Mutations in a minibinder directed at a lysophospholipase

The target was a lysophospholipase from Alphaproteobacteria, possibly a single domain of it.

Target sequence: MHLIKLAVGIESVDQLSKRQLKRFKEKGRCIHITRSYPRKLELREDFTSIYWVIKGNIQARQKIREVIEIKNDQSRSICHLVLDKKVVHTEIISHHPFRGWRYMNKNIPNDLILDNKNSRKIYLILKELCLV

Starting binder sequence: HKFDKKFSAAEMRTFRYFMKKLLEMIKRLRSLKKKERRYYKRLIRKALMKVYEEYKGNKKLRKEVKRLLRLLKKVQ

This is the structural model for those sequences.
């Protein structure tokens, strides 16, 4: 079981990556704040992730390291998703925009992996072509 | 191992994902108007040729790319 959320204000995986890396460098952690705690989520190390919808497509994920519920005296709570700083490119799956986060249990996209530095330009060309 | 020495199983899975997507695009070319069909045919061919040249040491990958190039050539 994973989470899925719209990456509001993000137009590309590279843009998301830069933002998350900057957050990590400035604060030592990459935290995403949400209003509701995912009570059904069973966090599994090196597996459980949040998947990001960018410009109408699932395109990326980050591992969830920790989920922290923060309650105040007024019985309001917020949720901190402590994320791995690495943003991983995934297979492209069309997805309509939505508010908040949702659980994702089916049709989990695979990671897109390029270990060969010489093929990075080809990878970007192929990914851009498949977004059309 | 059933993969070429220079391509990991994970890399091959990524490549096959893109080949599947390109095949789907090739199949849809016939439903496009002539101008659009020519445009995307050129783009797909250019991408396939780049993959073919980049992965000279991967016989399985180059065979799949050649198959897609043949299918693309049949689209008029």
């Amino acid at each position: 079981m994973h989470l899925i959320k719209l990456a509001v204000g993000i137009e590309s995986v590279d843009q998301l990556s830069k933002r998350q890396l900057k957050r990590f460098k400035e604060k030592g952690r990459c935290i995403h704040i949400t209003r509701s705690y995912p009570r059904k989520l069973e966090l599994r190390e090196d597996f459980t992730s949040i998947y990001w919808v960018i410009k109408g497509n699932i395109q990326a994920r980050q591992k969830i390291r920790e989920v922290i519920e923060i309650k105040n005296d007024q019985s309001r709570s917020i949720c901190h998703l402590v994320l791995d700083k690495k943003v991983v490119h995934t297979e492209i799956i069309s997805h309509h925009p939505f508010r908040g986060w949702r659980y994702m249990n089916k049709n989990i996209p695979n990671d897109l992996i390029l270990d060969n530095k010489n093929s990075r330009k080809i990878y970007l060309i192929l990914k851009e072509l498949c977004l059309v | 191992h059933k993969f070429d020495k220079k391509f990991s199983a994970a890399e091959m899975r990524t490549f096959r994902y893109f080949m599947k997507k390109l095949l789907e695009m090739i199949k849809r070319l016939r439903s496009l108007k002539k101008k659009e069909r020519r445009y995307y045919k050129r783009l797909i061919r250019k991408a396939l040729m780049k993959v073919y040249e980049e992965y000279k040491g991967n016989k399985k990958l180059r065979k799949e790319v050649k198959r897609l190039l043949r299918l693309l050539k049949k689209v008029q």

All structures and effects described here were computed, and none was measured by experiment.

In the presence of R13A, predicted binding appeared unaffected. Arg13, on the binder's first helix, had only grazed target Asn110, and alanine made no lasting contact, so the long side chain seemed dispensable. The starting design was retained.

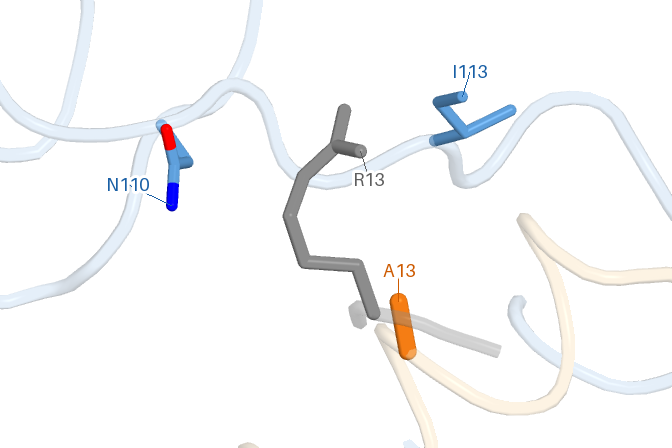
R13A near target Asn110 and Ile113, with the old side chain gray, the new one orange and target residues blue. Dashes in these pictures mark polar contacts in a single prediction; the text goes by what most predictions agree on, which may be fewer bonds.

The K20R/E24K/K50L variant was predicted to bind far more strongly. The binder shifted its pose, and on its first helix Arg20 formed a salt bridge with target Glu91 that lysine had not made, while position 24 stayed clear of the target. On the second helix, Lys50 had rested against target Ile122 and Ile125; leucine lay against Lys121 and Ile122, plausibly suiting that largely nonpolar surface better. Binder Tyr39 also gained a hydrogen bond to target Glu128. No single mutation could be credited, and all three were carried forward as the best design so far.

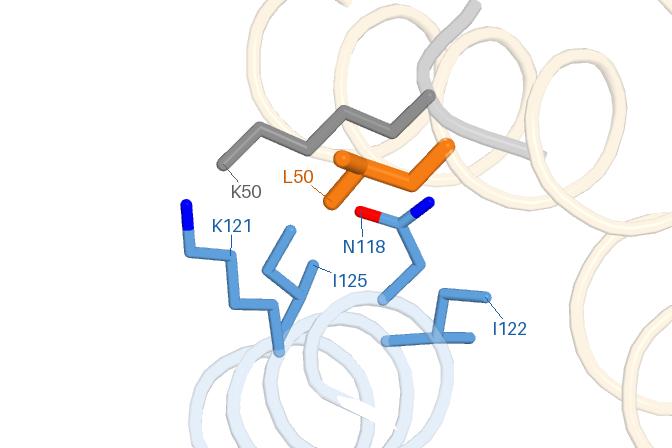
K50L among target Asn118, Lys121, Ile122 and Ile125, with the old binder laid onto the new pose.

With that design as the baseline, A10V/Y39N/K46I lowered predicted affinity. Valine extended the first helix's contact from target Ile113 to Asp111 and Leu112, and Ile46 touched target Ile125 as lysine had. Asn39, however, lost the hydrogen bond to target Glu128. The Arg20 salt bridge also disappeared, as did a hydrogen bond from binder Tyr17 to the backbone of target Ile92. These polar losses may have outweighed the added packing.

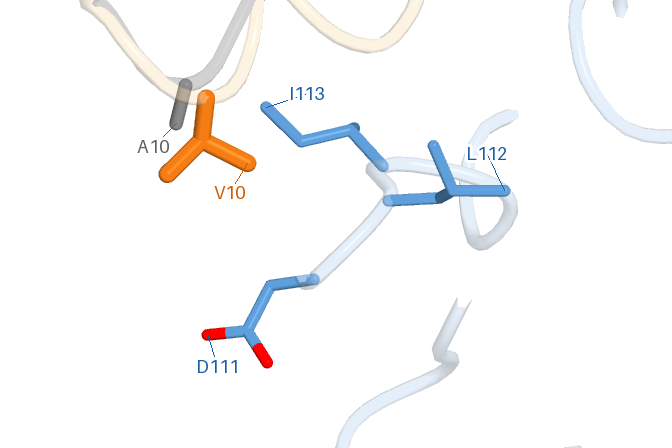
A10V beside target Asp111, Leu112 and Ile113.

The computed effect of Y40W on target engagement was negligible. Tyr40, on the binder's second helix, lay against target Leu129, and tryptophan reached Glu128 as well. The larger ring apparently added little and was not adopted.

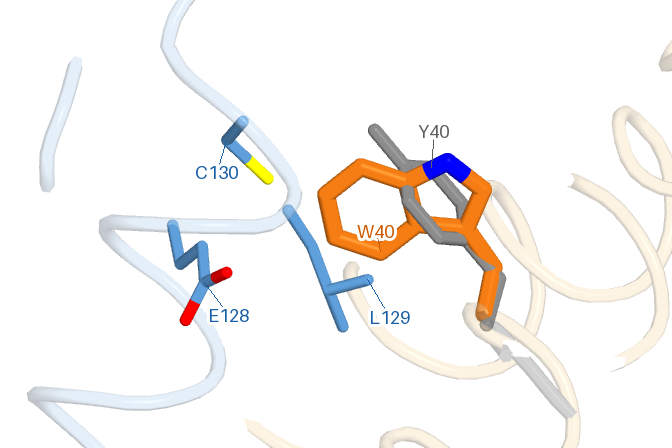
Y40W beside target Glu128, Leu129 and Cys130.

Against the best design so far, K46R likely tied on predicted binding. Either side chain rested on target Ile125, presumably through its aliphatic stem, and the guanidinium group found no new partner. Lysine stayed.

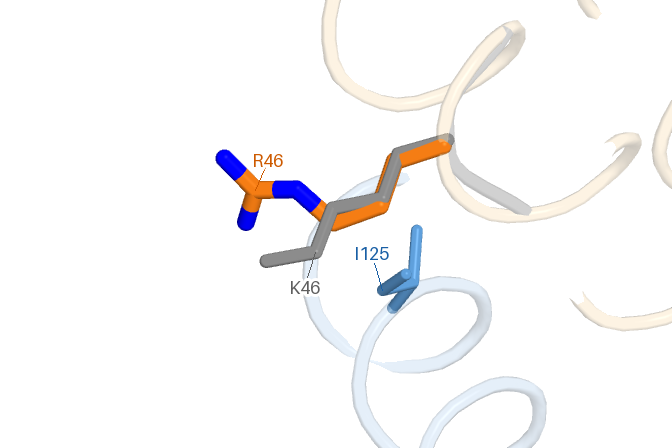
K46R next to target Ile125.

For F18Y/V51L/E53N, the prediction was a large impairment. Binder Tyr18 kept the phenylalanine's contacts with target Ser119, Ile122 and Leu126 and added hydrogen bonding to Ser119. Leu51 met target Ile122 as valine had, and position 53 still only brushed target Asn118. Binder Glu54 lost its packing against target Asn116. Extra bulk around Ile122 may have been unfavorable, but the contacts did not clearly explain so large a loss.

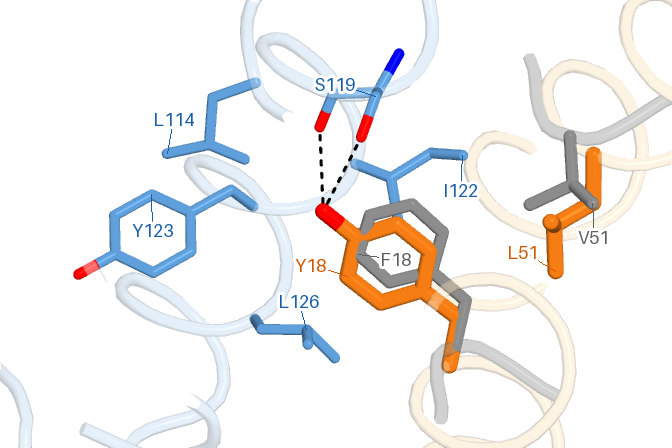
F18Y and V51L with target Leu114, Ser119, Ile122, Tyr123 and Leu126.

With V51A, modelled binding appeared enhanced. Valine had pressed against target Ile122, which alanine hardly reached. Meanwhile binder Phe18 regained a contact with target Tyr123, and binder Tyr55 a hydrogen bond to Ser119, both present in the starting design. The smaller side chain probably let its neighbors settle against the target helix. V51A was carried forward, and this became the best design so far.

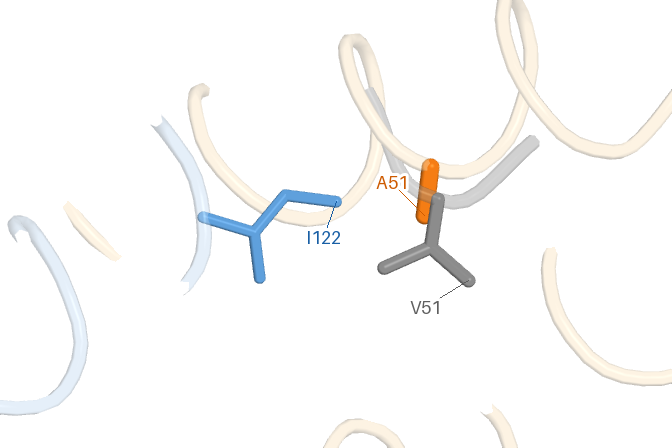
V51A next to target Ile122.

The Y17L variant was expected to bind far less strongly. Tyr17, on the binder's first helix, had lain against target Glu91 and Leu112 while hydrogen bonding to the backbone of Ile92. Leucine, shorter and wholly nonpolar, merely skimmed Leu112. New hydrogen bonds from binder Arg13 and Lys21 to the target backbone apparently could not replace this anchor on the loops.

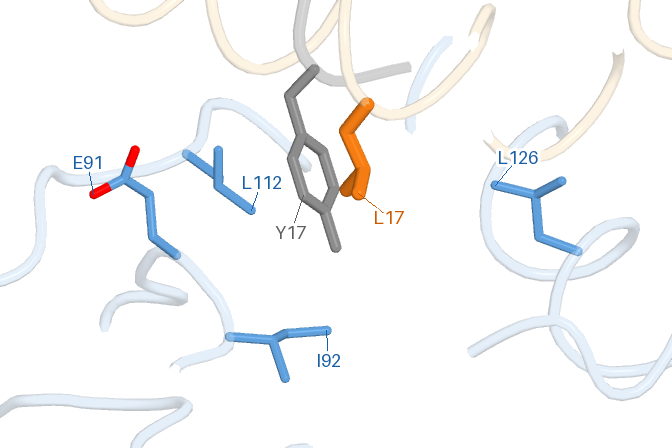
Y17L with target Glu91, Ile92, Leu112 and Leu126.

Relative to the best design so far, A10W/Y17L/L22I sharply lowered predicted affinity. Binder Ala10 had touched target Ile113, and binder Leu22 target Leu126, but the variant could not be placed reliably, so its contacts were unknown. Y17L had been very damaging alone, leaving the roles of the other mutations unresolved.

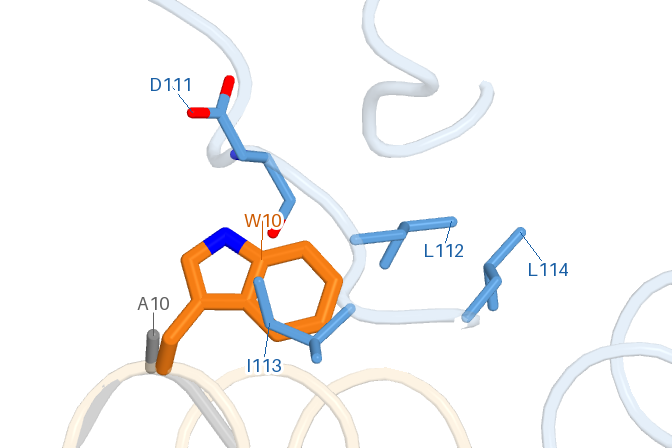
A10W near target Asp111, Leu112, Ile113 and Leu114, with the variant laid onto the earlier design's pose.

Under E11M/Y17K/F18I, computed target engagement was greatly reduced. No dependable binding mode emerged. Binder Glu11 had contacted target Ile113, Tyr17 had held the loops, and Phe18 had spanned target Ser119, Ile122, Tyr123 and Leu126. Removing both rings at once was a plausible cause.

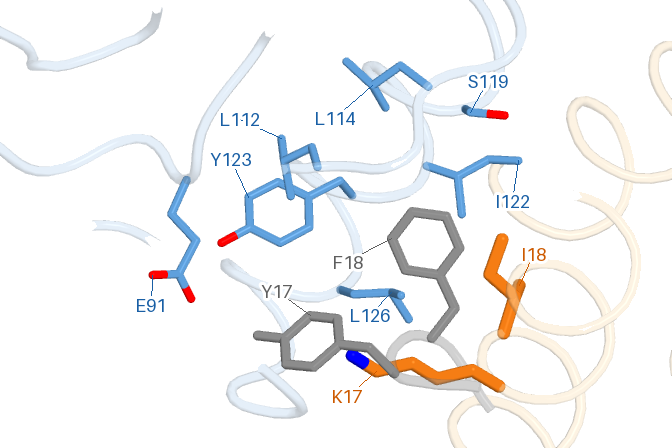
F18I and Y17K with target Glu91, Leu112, Ser119, Ile122, Tyr123 and Leu126.

Y17F likely lost by a wide margin on predicted binding. Phenylalanine kept the ring but lacked the hydroxyl. It gave up target Glu91 and the hydrogen bond to the Ile92 backbone, lying instead against Leu112, Tyr123 and Val132. Taken with Y17L, this suggested that hydrophobic bulk was insufficient and that the site needed a hydrogen-bonding group held at tyrosine's reach.

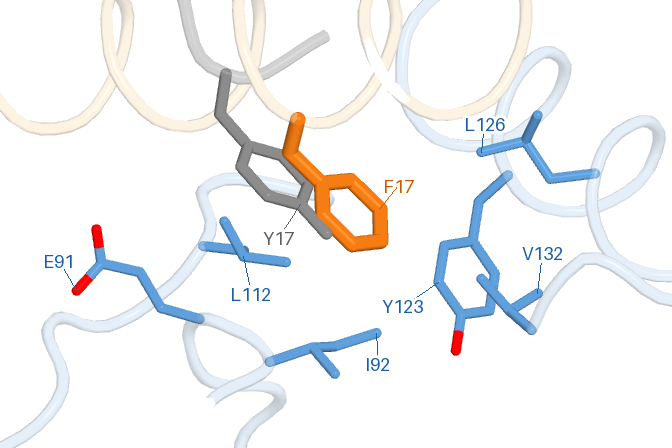
Y17F with target Glu91, Ile92, Leu112, Tyr123 and Val132.

For E11A/K21G/L43A, the prediction was essentially no change. Binder positions 11 and 21 now made only glancing contact with target Ile113 and Leu126, respectively. On the second helix, Ala43 still met target Leu129 but no longer Glu128. These side chains seemed to contribute little, although opposing effects could have cancelled. The mutations were not kept.

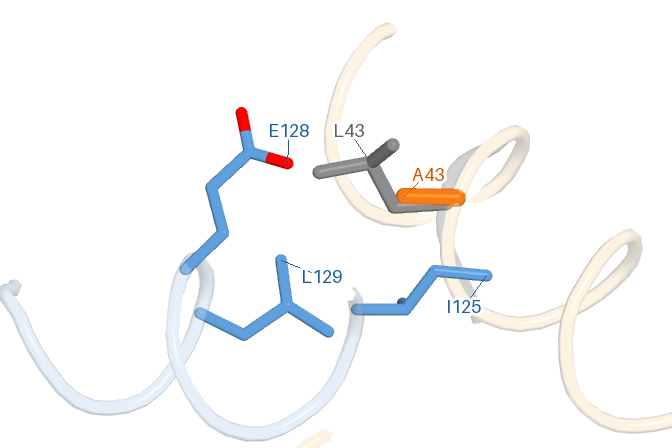
L43A beside target Ile125, Glu128 and Leu129.

In the presence of E11D/T14R/L50F, predicted binding appeared diminished. Binder Arg14 kept the threonine's hydrogen bond to the target Ile113 backbone, and added a salt bridge with Asp115 and a hydrogen bond to Ser119. Asp11 lost hold of Ile113, and Phe50 exchanged target Asn118 for Ile125. The contacts of binder Phe18 and Tyr55 that had returned with V51A vanished again, suggesting that the larger side chains disturbed the close fit despite the new salt bridge.

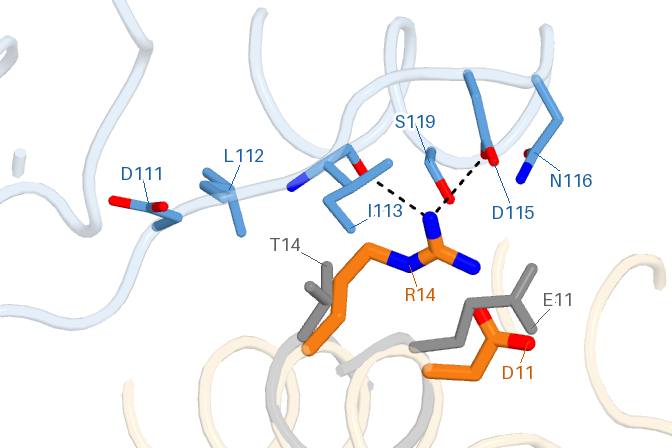
T14R and E11D with target Leu112, Ile113, Asp115 and Ser119.

The A10K/F18K/L50K variant was predicted to bind much more weakly. Its position on the target was too uncertain to assign contacts. Lysines replaced nonpolar binder residues that had faced target Ile113 and the surface around Ile122, where burying charge would probably be costly. Nearby target Lys121 might also have repelled them.

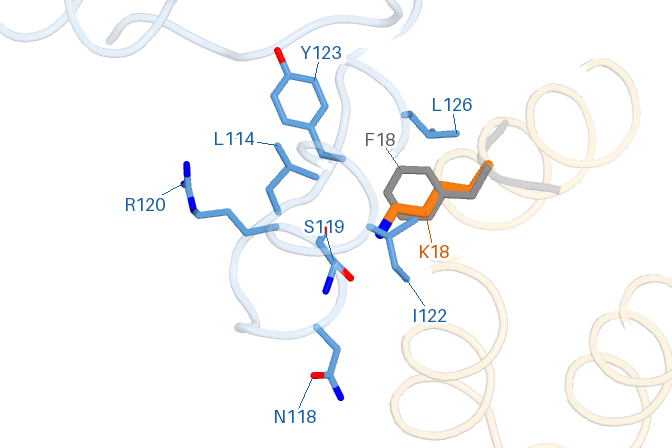
F18K near target Ser119, Ile122, Tyr123 and Leu126, with the variant laid onto the earlier design's pose.

With the best design so far as the baseline, Y17A/M25I/L50N lowered computed affinity severely. Here too the complex could not be modelled with confidence. Binder Met25 had touched target Leu129, and Leu50 had covered Asn118, Lys121 and Ile122. Losing Tyr17 might alone have explained the result, so little could be concluded about the other positions.

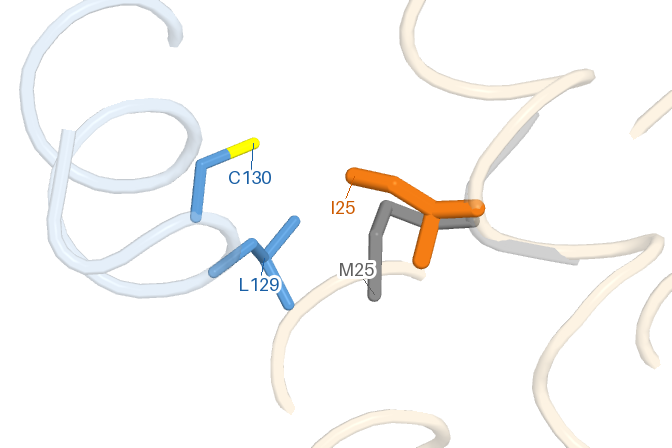
M25I near target Leu129 and Cys130, with the variant laid onto the earlier design's pose.

The predicted effect of F18Y alone was reduced target engagement. Tyrosine preserved the ring's packing against target Ser119, Ile122, Tyr123 and Leu126 and added hydrogen bonding to Ser119, but binder Tyr55 lost its own bond to that serine. The new hydroxyl may have competed with Tyr55 while paying to shed water. A hydroxyl thus appeared valuable at position 17 and unwelcome one residue later.

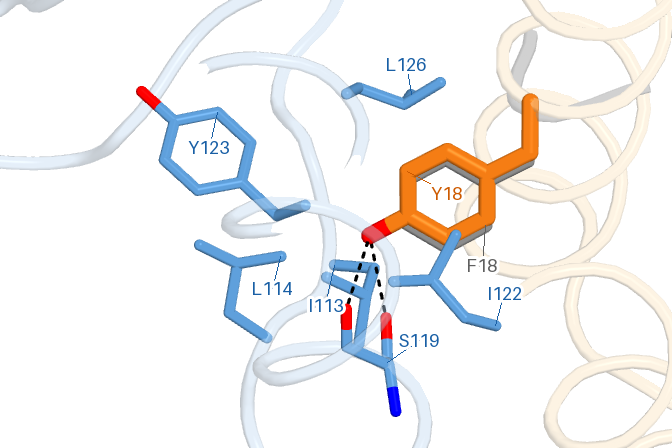
F18Y with target Leu114, Ser119, Ile122, Tyr123 and Leu126.

Against the best design so far, K46E likely drew level on modelled binding. Glutamate rested on target Ile125 just as lysine and arginine had. The sign of the charge seemed unimportant at this binder position, and lysine was retained.

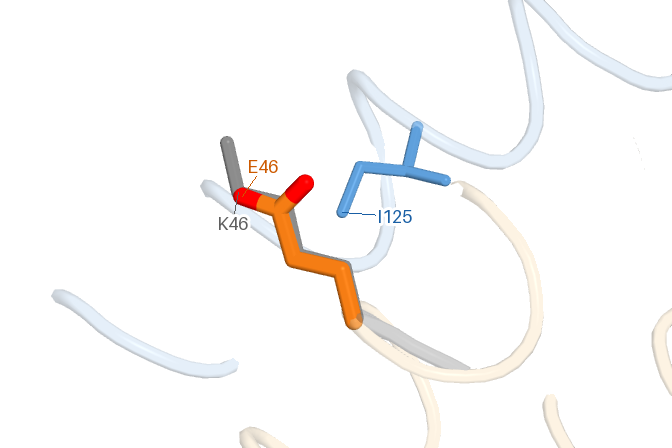
K46E next to target Ile125.

For F18E/A51R/E54D, the calculations indicated a large impairment. Of the phenylalanine's target contacts, Glu18 kept only Ile122. Arg51 hydrogen bonded to target Asn116 and Ser119, while the shorter Asp54 kept the hydrogen bond to Asn118 but lost that to Asn116. Binder Tyr17 and Tyr55 also lost their hydrogen bonds. The new polar contacts probably could not repay these losses and the uncovering of the hydrophobic patch.

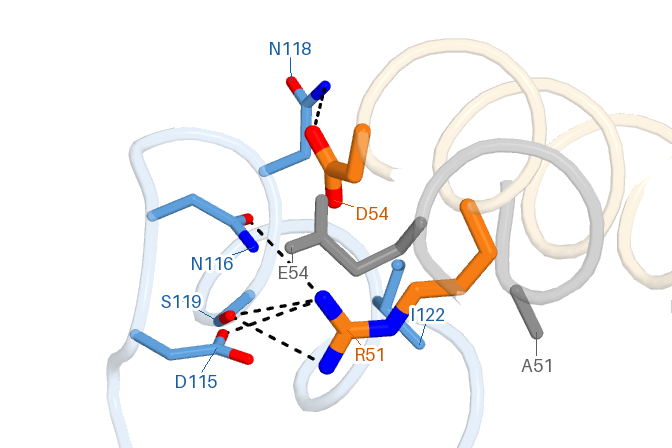
E54D and A51R with target Asn116, Asn118, Ser119 and Ile122.

With F18V/A47F/L50D, predicted binding appeared greatly diminished. No trustworthy pose was obtained. Valine would cover less of the target than Phe18, a ring might not fit where binder Ala47 met target Ile125, and Asp50 would bring charge against Ile122. Any of these could have contributed.

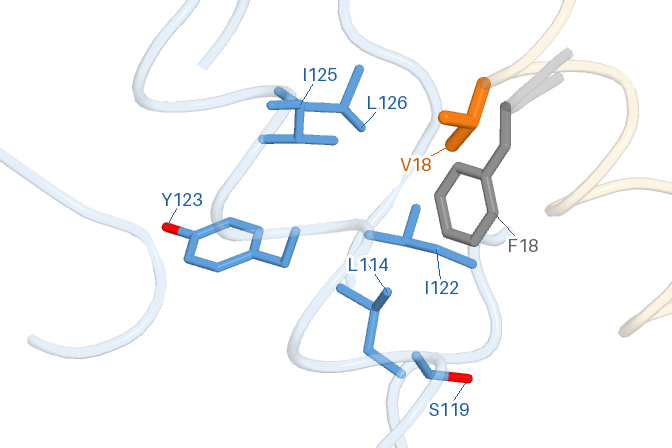
F18V with target Ser119, Ile122, Tyr123 and Leu126.

The best design overall was K20R/E24K/K50L/V51A, which had a confidently modelled interface and was predicted to bind far more strongly than the starting design.

Final binder sequence: HKFDKKFSAAEMRTFRYFMRKLLKMIKRLRSLKKKERRYYKRLIRKALMLAYEEYKGNKKLRKEVKRLLRLLKKVQ

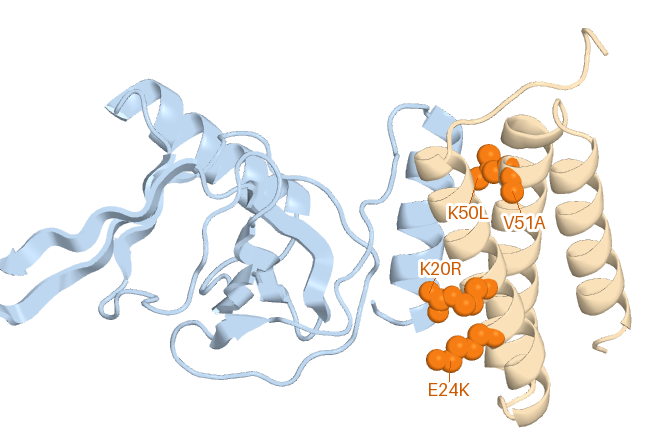
The whole final complex, with the target pale blue, the binder pale orange and side chains that differ from the start as orange spheres.

The predictions favored a binder that covered the target's hydrophobic helical face of Ile122, Ile125, Leu126 and Leu129 while securing the neighboring loops. The clearest preferences were for tyrosine at binder position 17, bonded to the target Ile92 backbone, phenylalanine at 18, spread across the helix, and a small residue at 51, beside Ile122. Leucine at 50 and arginine at 20 belonged to the largest gain, although neither was tested alone and the Arg20 salt bridge was not evident in the final model. Around this core, binder Thr14, Tyr39, Glu54 and Tyr55 supplied hydrogen bonds to the target's Ile113 backbone, Glu128, Asn116 and Asn118, and Ser119, respectively. Binder positions 13, 40 and 46 tolerated the single substitutions tried.

The predictions argued against removing the hydroxyl at binder position 17 or adding one at 18 and, less directly, against charge at 18 or 50 and bulk at 51. Added contacts were no guarantee of better predicted binding, particularly when they came at the expense of existing hydrogen bonds.